Designing a minibinder against an Ignavibacteriota DNA-binding protein

The starting design is an 81-residue helical minibinder that lays its first and third helices against the target, a DNA-binding protein from Ignavibacteriota, or possibly one domain of it. All structures and binding outcomes here are computed predictions, and none comes from an assay.

Target sequence: MKTDELIKYWIDASEVDFVAMNNLFNSKDYVWALFLGHLVIEKLIKALAAKNKIKTIPKLHDLNKLARLVSLQLNDDQKNLFDIITSFNIEARYPDYKKEFYKKCDLSFTSKYIDEIKGIRNWLLEHINK

Starting design: MSFLDYIREFLDQMRKLLEENGKAEEADEILSEPEKEFAAFEASVKENGGDANFEAFEKALMAYEDAADDVNEFLAEEKNQ

Predicted structure:
């Protein structure tokens, strides 16, 4: 498969998750909206991996590790944000964290990080399309 | 269109991509689990009067995520003409 087709594959995969994220937010399923938000960012980093001709991507959910793999330059604020978003993947799934995470994900918290995820998505799409 | 319809359409596109690249047996190996898990999730929503079963949803998403990585790995191994 050609590099541009692999890039498009990952962008299309991230768009599916982005639609799911917005639908879940609108239905007030905040934990799962943030879980999907993490997957949106992960798949766009995988699109960058395809652009950089990295053919084998480890099955990782850690956004900072994935960013290092594709040589994506992050400032300290972006690194901290990637750690927070990575935690959405973990805290939604594991029983020890679920109860507290469900309480934390009210409208205000979730809206903030949906907006942050949208900003990162646009920034990554700009990098992919360079 | 519901986000489930978008996911199902993308699973069908993954299968088509693998088949068009001579990977039909790999398509069955990779995609059977996420197809099964999304079918199970959709059935659970119907049983609950439209309410989501998020345990089944998580299971289906993780299977979908694994499949997306595997599709990429198989397609990246061959050069397109």
């Amino acid at each position: 498969m050609k590099t541009d087709e692999l890039i498009k594959y990952w962008i299309d995969a991230s768009e599916v998750d982005f639609v799911a994220m917005n639908n879940l937010f609108n239905s007030k399923d905040y934990v799962w909206a943030l879980f999907l938000g993490h997957l949106v960012i992960e798949k766009l980093i995988k699109a960058l991996a395809a652009k950089n001709k990295i053919k084998t991507i480890p099955k990782l959910h850690d956004l900072n590790k994935l960013a290092r793999l594709v040589s994506l330059q992050l400032n300290d604020d972006q690194k901290n944000l990637f750690d927070i978003i990575t935690s959405f993947n973990i805290e939604a799934r594991y029983p020890d964290y679920k109860k507290e995470f469900y309480k934390k994900c009210d409208l205000s918290f979730t809206s903030k990080y949906i907006d942050e995820i949208k900003g990162i998505r646009n920034w990554l799409l700009e990098h992919i399309n360079k | 269109m519901s986000f489930l319809d978008y996911i199902r359409e993308f699973l069908d596109q993954m299968r088509k991509l693998l088949e068009e690249n001579g990977k039909a047996e790999e398509a069955d190996e990779i995609l059977s689990e996420p197809e099964k898990e999304f079918a199970a999730f959709e059935a659970s929503v119907k049983e609950n009067g439209g309410d989501a079963n998020f345990e089944a949803f998580e299971k289906a998403l993780m299977a979908y995520e694994d499949a997306a990585d595997d599709v990429n790995e198989f397609l990246a191994e061959e050069k397109n003409q």

On the binder's first helix, Phe3 rests against target Ala20, Asn23 and Leu24, while Phe10 covers target Tyr9, Asp12, Ala13 and Val16. On the third, Leu61 meets target Phe35 and Leu36, and Glu65, Asp69 and Asp70 form salt bridges with target Lys43, Lys46 and Lys59, respectively. Each mutant is made from and compared with the parent sequence, meaning the best design so far.

Mutant 1. With Y64H and A67Q, predicted affinity falls far below that of the parent sequence. Both positions lie on the third helix, where Tyr64 grazes target Ala13, Val16, Asp17 and Lys43, and Ala67 grazes target Tyr9. The mutant has no reliable pose, and such light original contacts do not explain the loss.

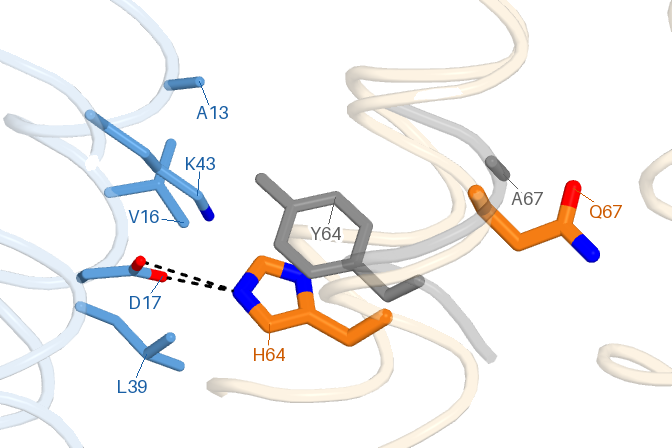
Y64H and A67Q near target Val16, Asp17 and Lys43, with old side chains gray, new ones orange and target residues blue. Throughout, dashed lines are the polar contacts of just the one model drawn; the text follows the consensus of the predictions, so the two can differ.

Mutant 2. The L17F, E65Y variant is predicted to perform far worse than the parent sequence. Binder Leu17 originally touches target Met1, and Glu65 lies against target Leu39 while pairing with Lys43. Tyrosine cannot supply that charge, and both swaps add bulk. Either could matter, but no dependable pose emerges to show how.

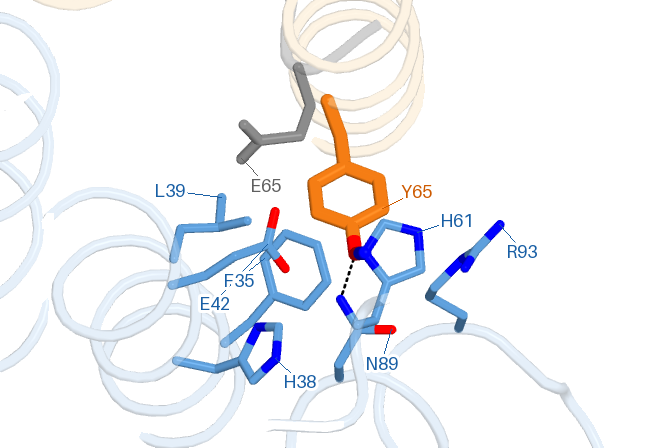
E65Y beside target Phe35, Leu39 and Glu42.

Mutant 3. E58R with D66E gives a binder expected to be about as tight as the parent sequence, which stays. Binder Arg58 keeps the glutamate's packing on target Trp32 but leaves Arg93. The longer Glu66 makes a salt bridge with target Lys59, which aspartate only brushes. Gains and losses may cancel.

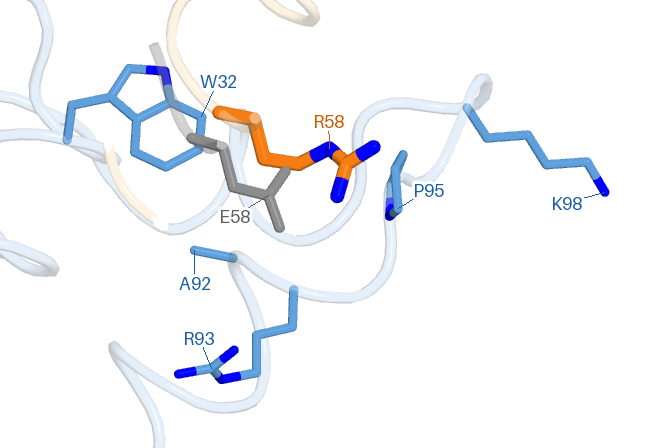
E58R near target Trp32, Arg93 and Lys98.

Mutant 4. For L61E and M62L, the prediction is far worse than for the parent sequence. Binder Leu61 normally sits on target Phe35 and Leu36, and Met62 on target Arg93. No placement of the mutant is trustworthy. The likelier culprit is Glu61, since burying a charge against nonpolar side chains costs it its surrounding water.

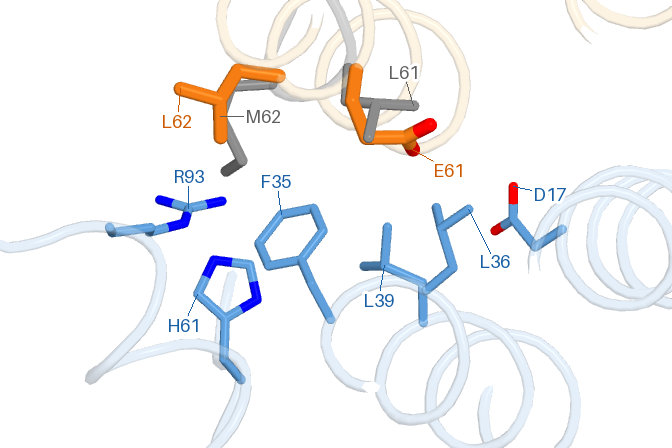
L61E and M62L near target Phe35, Leu36 and Arg93.

Mutant 5. Carrying Y6L and E78Q, the binder is predicted to perform like the parent sequence, so neither swap is kept. On the first helix, Leu6 preserves the tyrosine's contact with target Val19 and adds Val16. Binder residue 78 only skims target Met1 either way. An aromatic ring seems unnecessary at binder position 6.

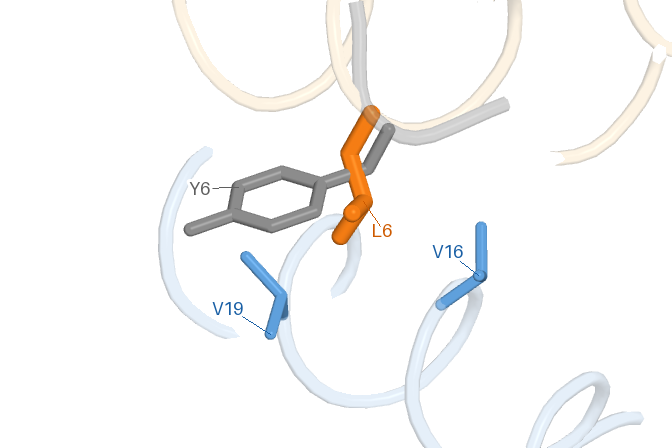
Y6L beside target Val16 and Val19.

Mutant 6. The predicted effect of F3M and A68V on binding is favorable, and this mutant becomes the parent sequence. Binder Met3 covers target Ala20, Asn23 and Leu24, as phenylalanine does. Val68 retains a backbone hydrogen bond to target Tyr9 and contact with Trp10, and now packs against Tyr9 too. Binder Met14 also reaches that tyrosine, and Tyr64 settles on target Val16. Fuller nonpolar packing plausibly helps, though neither swap is tested alone.

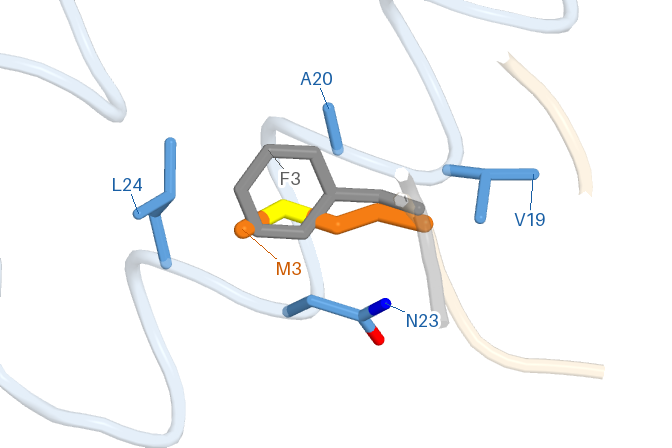
F3M against target Ala20, Asn23 and Leu24.

Mutant 7. With F10A and L61G, predicted affinity is greatly diminished relative to the parent sequence. Binder Ala10 gives up the ring's broad footprint and merely grazes target Val16, while Gly61 loses target Leu36 and hardly reaches Phe35. The binder shifts, probably because both contacting helices lose a hydrophobic anchor.

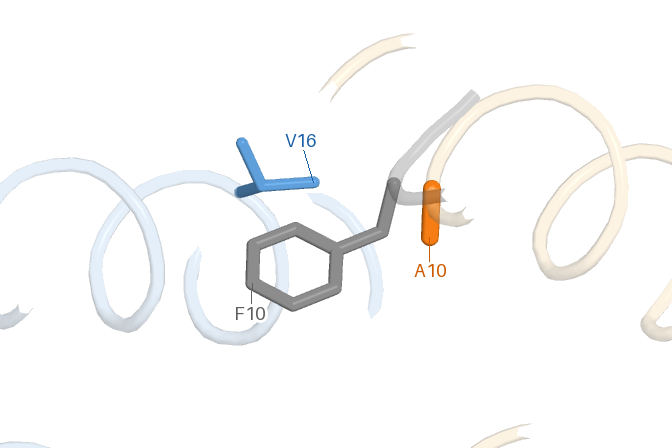
F10A near target Val16, with the old binder overlaid on the new pose.

Mutant 8. The F10M, E65D variant performs far worse than the parent sequence in the prediction. Binder Met10 holds only target Val16. As the pose moves, Asp65 leaves target Leu39 and Lys43 for Phe35, Asn89 and a salt bridge with Arg93. A flexible methionine may be a poor substitute for a flat ring, though the shortened acid could also contribute.

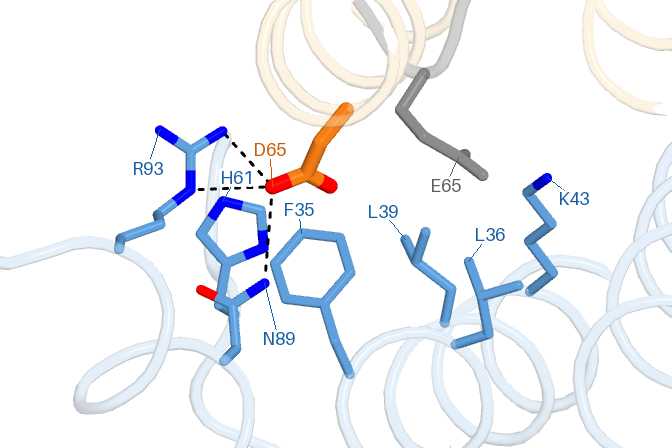
E65D among target Phe35, Lys43, Asn89 and Arg93.

Mutant 9. E65K with Q81R gives a far looser predicted binder than the parent sequence. Binder Lys65 trades the salt bridge with target Lys43 for one with Glu42 and hydrogen-bonds to target His61, while binder Met3 and Leu61 lose some packing. The terminal residue 81 has no lasting target contact in either form, so the charge reversal is the likelier cause. A new ion pair need not make up for what it disrupts.

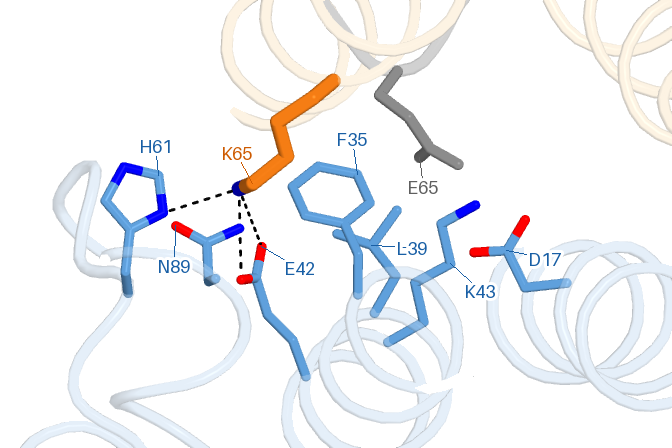
E65K near target Glu42, Lys43 and His61.

Mutant 10. For V68F and A76D, computed binding is far worse than for the parent sequence. Binder Phe68 extends to target Ala13 and Lys43 but loses the backbone hydrogen bond to Tyr9, and binder Phe10 also parts from that tyrosine. Asp76 makes only glancing contacts, including target Leu6 and Lys55. The new ring may be too large for this site.

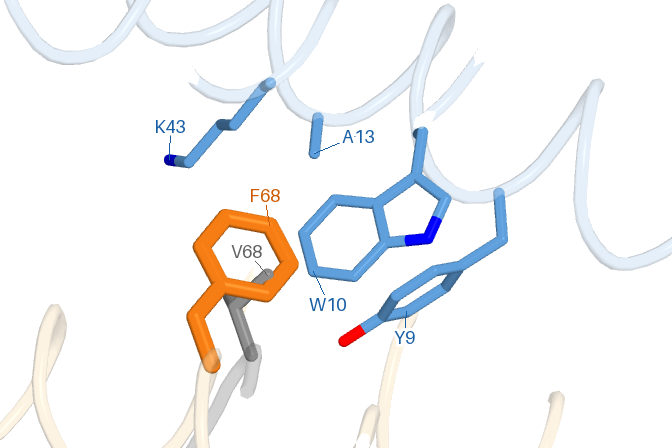
V68F among target Tyr9, Trp10, Ala13 and Lys43.

Mutant 11. Carrying Y64F and K79A, the binder is predicted to underperform the parent sequence. Binder Phe64 still rests on target Val16, and Ala79 sits closer against target Met1 than lysine does. These contacts leave the decline unexplained. The lost hydroxyl might matter, since Tyr64 hydrogen-bonds to target Asp17 in several other mutants, though not in the parent sequence.

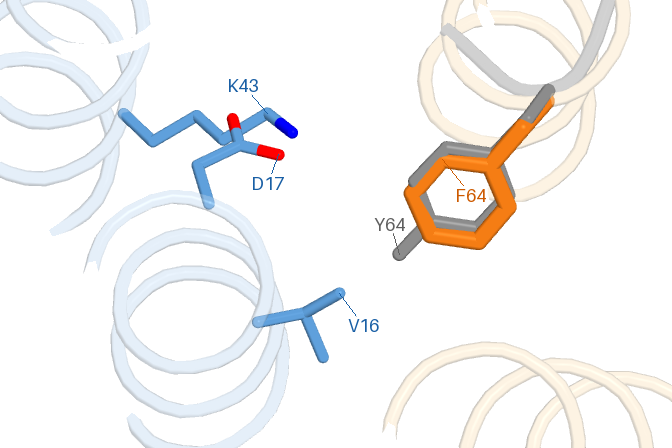
Y64F near target Val16, Asp17 and Lys43.

Mutant 12. The predicted effect of F10L and E78D is strongly unfavorable against the parent sequence. Binder Leu10 keeps only target Val16, and the pose shifts, while neither acid at position 78 holds a steady contact. Alanine, methionine and leucine all lose target Tyr9, Asp12 and Ala13, suggesting that binder position 10 needs the ring's shape as well as its hydrophobicity.

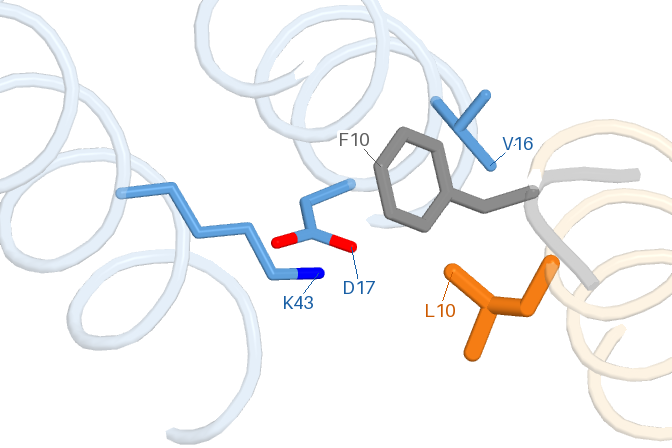
F10L near target Val16, Asp17 and Lys43, with the old binder overlaid on the new pose.

Mutant 13. With Y64A and E78Q, predicted affinity drops far below that of the parent sequence. Binder Ala64 no longer reaches target Val16, and binder Phe10 loses target Tyr9 and Asp12. Gln78 only brushes target Met1 and appears tolerated in mutant 5, which points to Y64A. The tyrosine may help seat the neighboring helix.

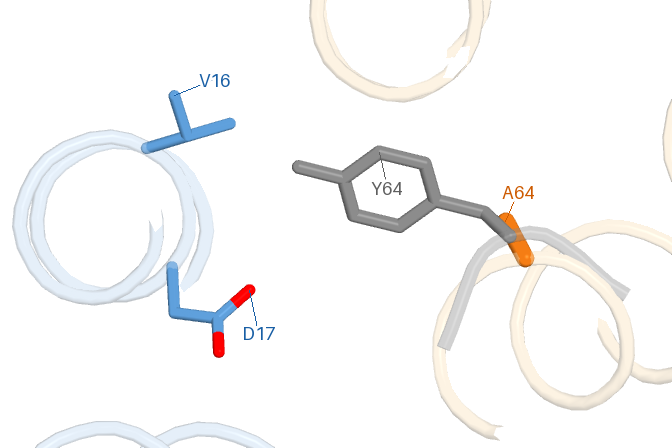
Y64A near target Val16 and Asp17.

Mutant 14. The V68A, N72L variant is expected to perform worse than the parent sequence. Binder Ala68 keeps its contacts with target Tyr9 and Trp10. Leu72 exchanges a hydrogen bond to that tryptophan for wider packing on target Leu6, Tyr9 and Trp10. The binder shifts and its Phe10 loses some contacts, perhaps because bulk at position 72 displaces the helix or alanine fills position 68 less well.

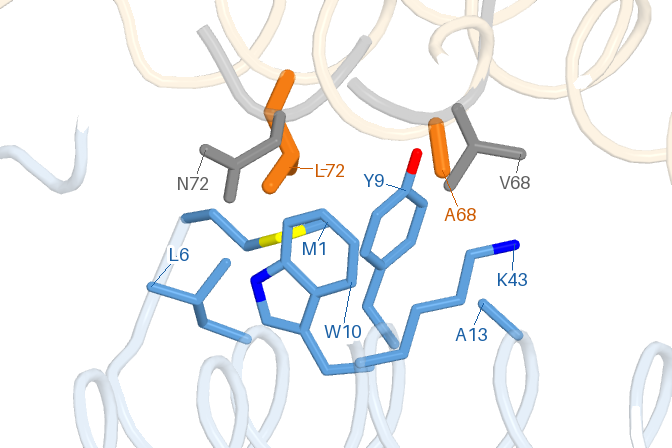
N72L and V68A near target Leu6, Tyr9 and Trp10.

Mutant 15. Y6A with N72G gives a tighter predicted binder than the parent sequence, and both swaps are carried forward. Binder Ala6 still meets target Val19, while Gly72 gives up the hydrogen bond to target Trp10 and only skims Leu6, Tyr9 and Trp10. Binder Met3 gains a backbone hydrogen bond to target Asn23, and Glu73 reaches target Lys59. Smaller side chains may let the helices seat better, although the credit cannot be divided.

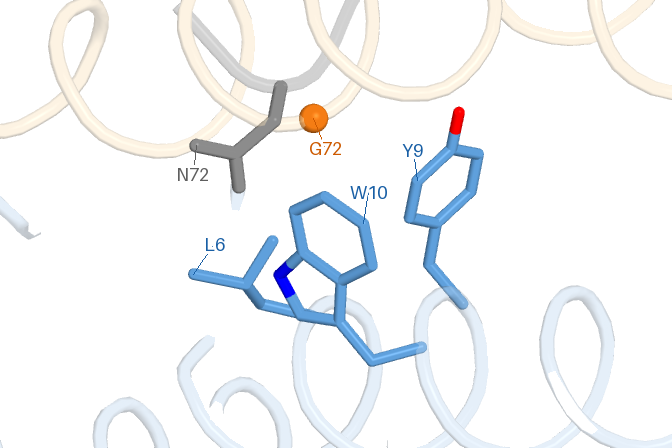
N72G beside target Leu6, Tyr9 and Trp10.

Mutant 16. For E58F and A67Q, computed binding is worse than for the new parent sequence. There, binder Glu58 both packs on target Trp32 and pairs with Lys98, and phenylalanine keeps only the packing. Binder Gln67 grazes target Tyr9, as alanine does. The lost salt bridge may matter, but arginine at 58 is tolerated in mutant 3, before that bridge appears, and A67Q also features in the much poorer mutant 1.

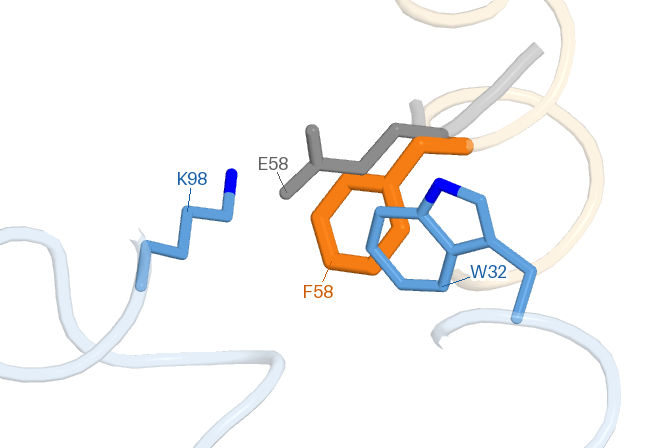
E58F near target Trp32 and Lys98.

Mutant 17. Carrying F54Y and E65D, the binder is predicted to perform like the parent sequence, which stands. Binder Tyr54 hydrogen-bonds to target Asp29 and packs more fully on Trp32. Asp65 keeps target Leu39 and the Lys43 salt bridge, though it lies near the like-charged Glu42. Aspartate can apparently serve here, making F10M the stronger suspect in mutant 8.

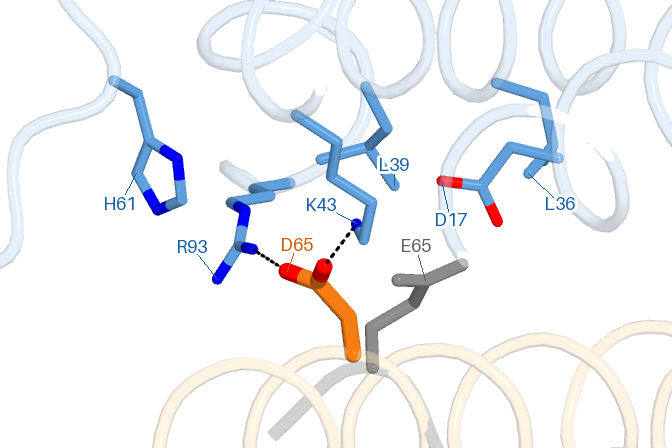
E65D near target Leu39, Lys43 and Arg93.

The best design overall is mutant 15, which carries F3M, Y6A, A68V and N72G. It has a confidently modelled interface and is predicted to bind far better than the starting design.

Final design: MSMLDAIREFLDQMRKLLEENGKAEEADEILSEPEKEFAAFEASVKENGGDANFEAFEKALMAYEDAVDDVGEFLAEEKNQ

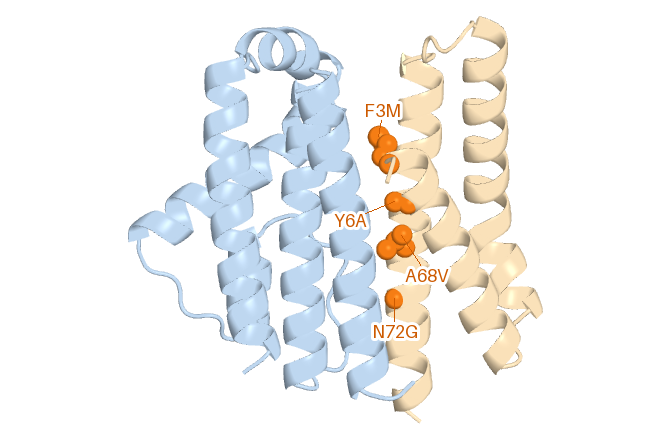
The final complex, with the target pale blue, the binder pale orange and side chains that differ from the start as orange spheres.

The predictions favor a binder with well-fitted hydrophobic anchors: Phe10 over the target's Tyr9 to Val16 surface, Leu61 on target Trp32, Phe35 and Leu36, and Tyr64 beside target Val16. Around these, they favor methionine at binder position 3, a modest nonpolar side chain such as valine at 68, and small residues at 6 and 72, bearing in mind that these swaps arrive in pairs. Acidic binder residues suit the target's lysines, especially position 65 opposite Lys43, with 58, 69 and 70 facing Lys98, Lys46 and Lys59.

The same predictions argue against removing the ring at binder position 10, replacing Tyr64, putting a charge or glycine at 61, placing lysine or tyrosine at 65, and crowding target Tyr9 and Trp10 with larger side chains at binder positions 68 and 72.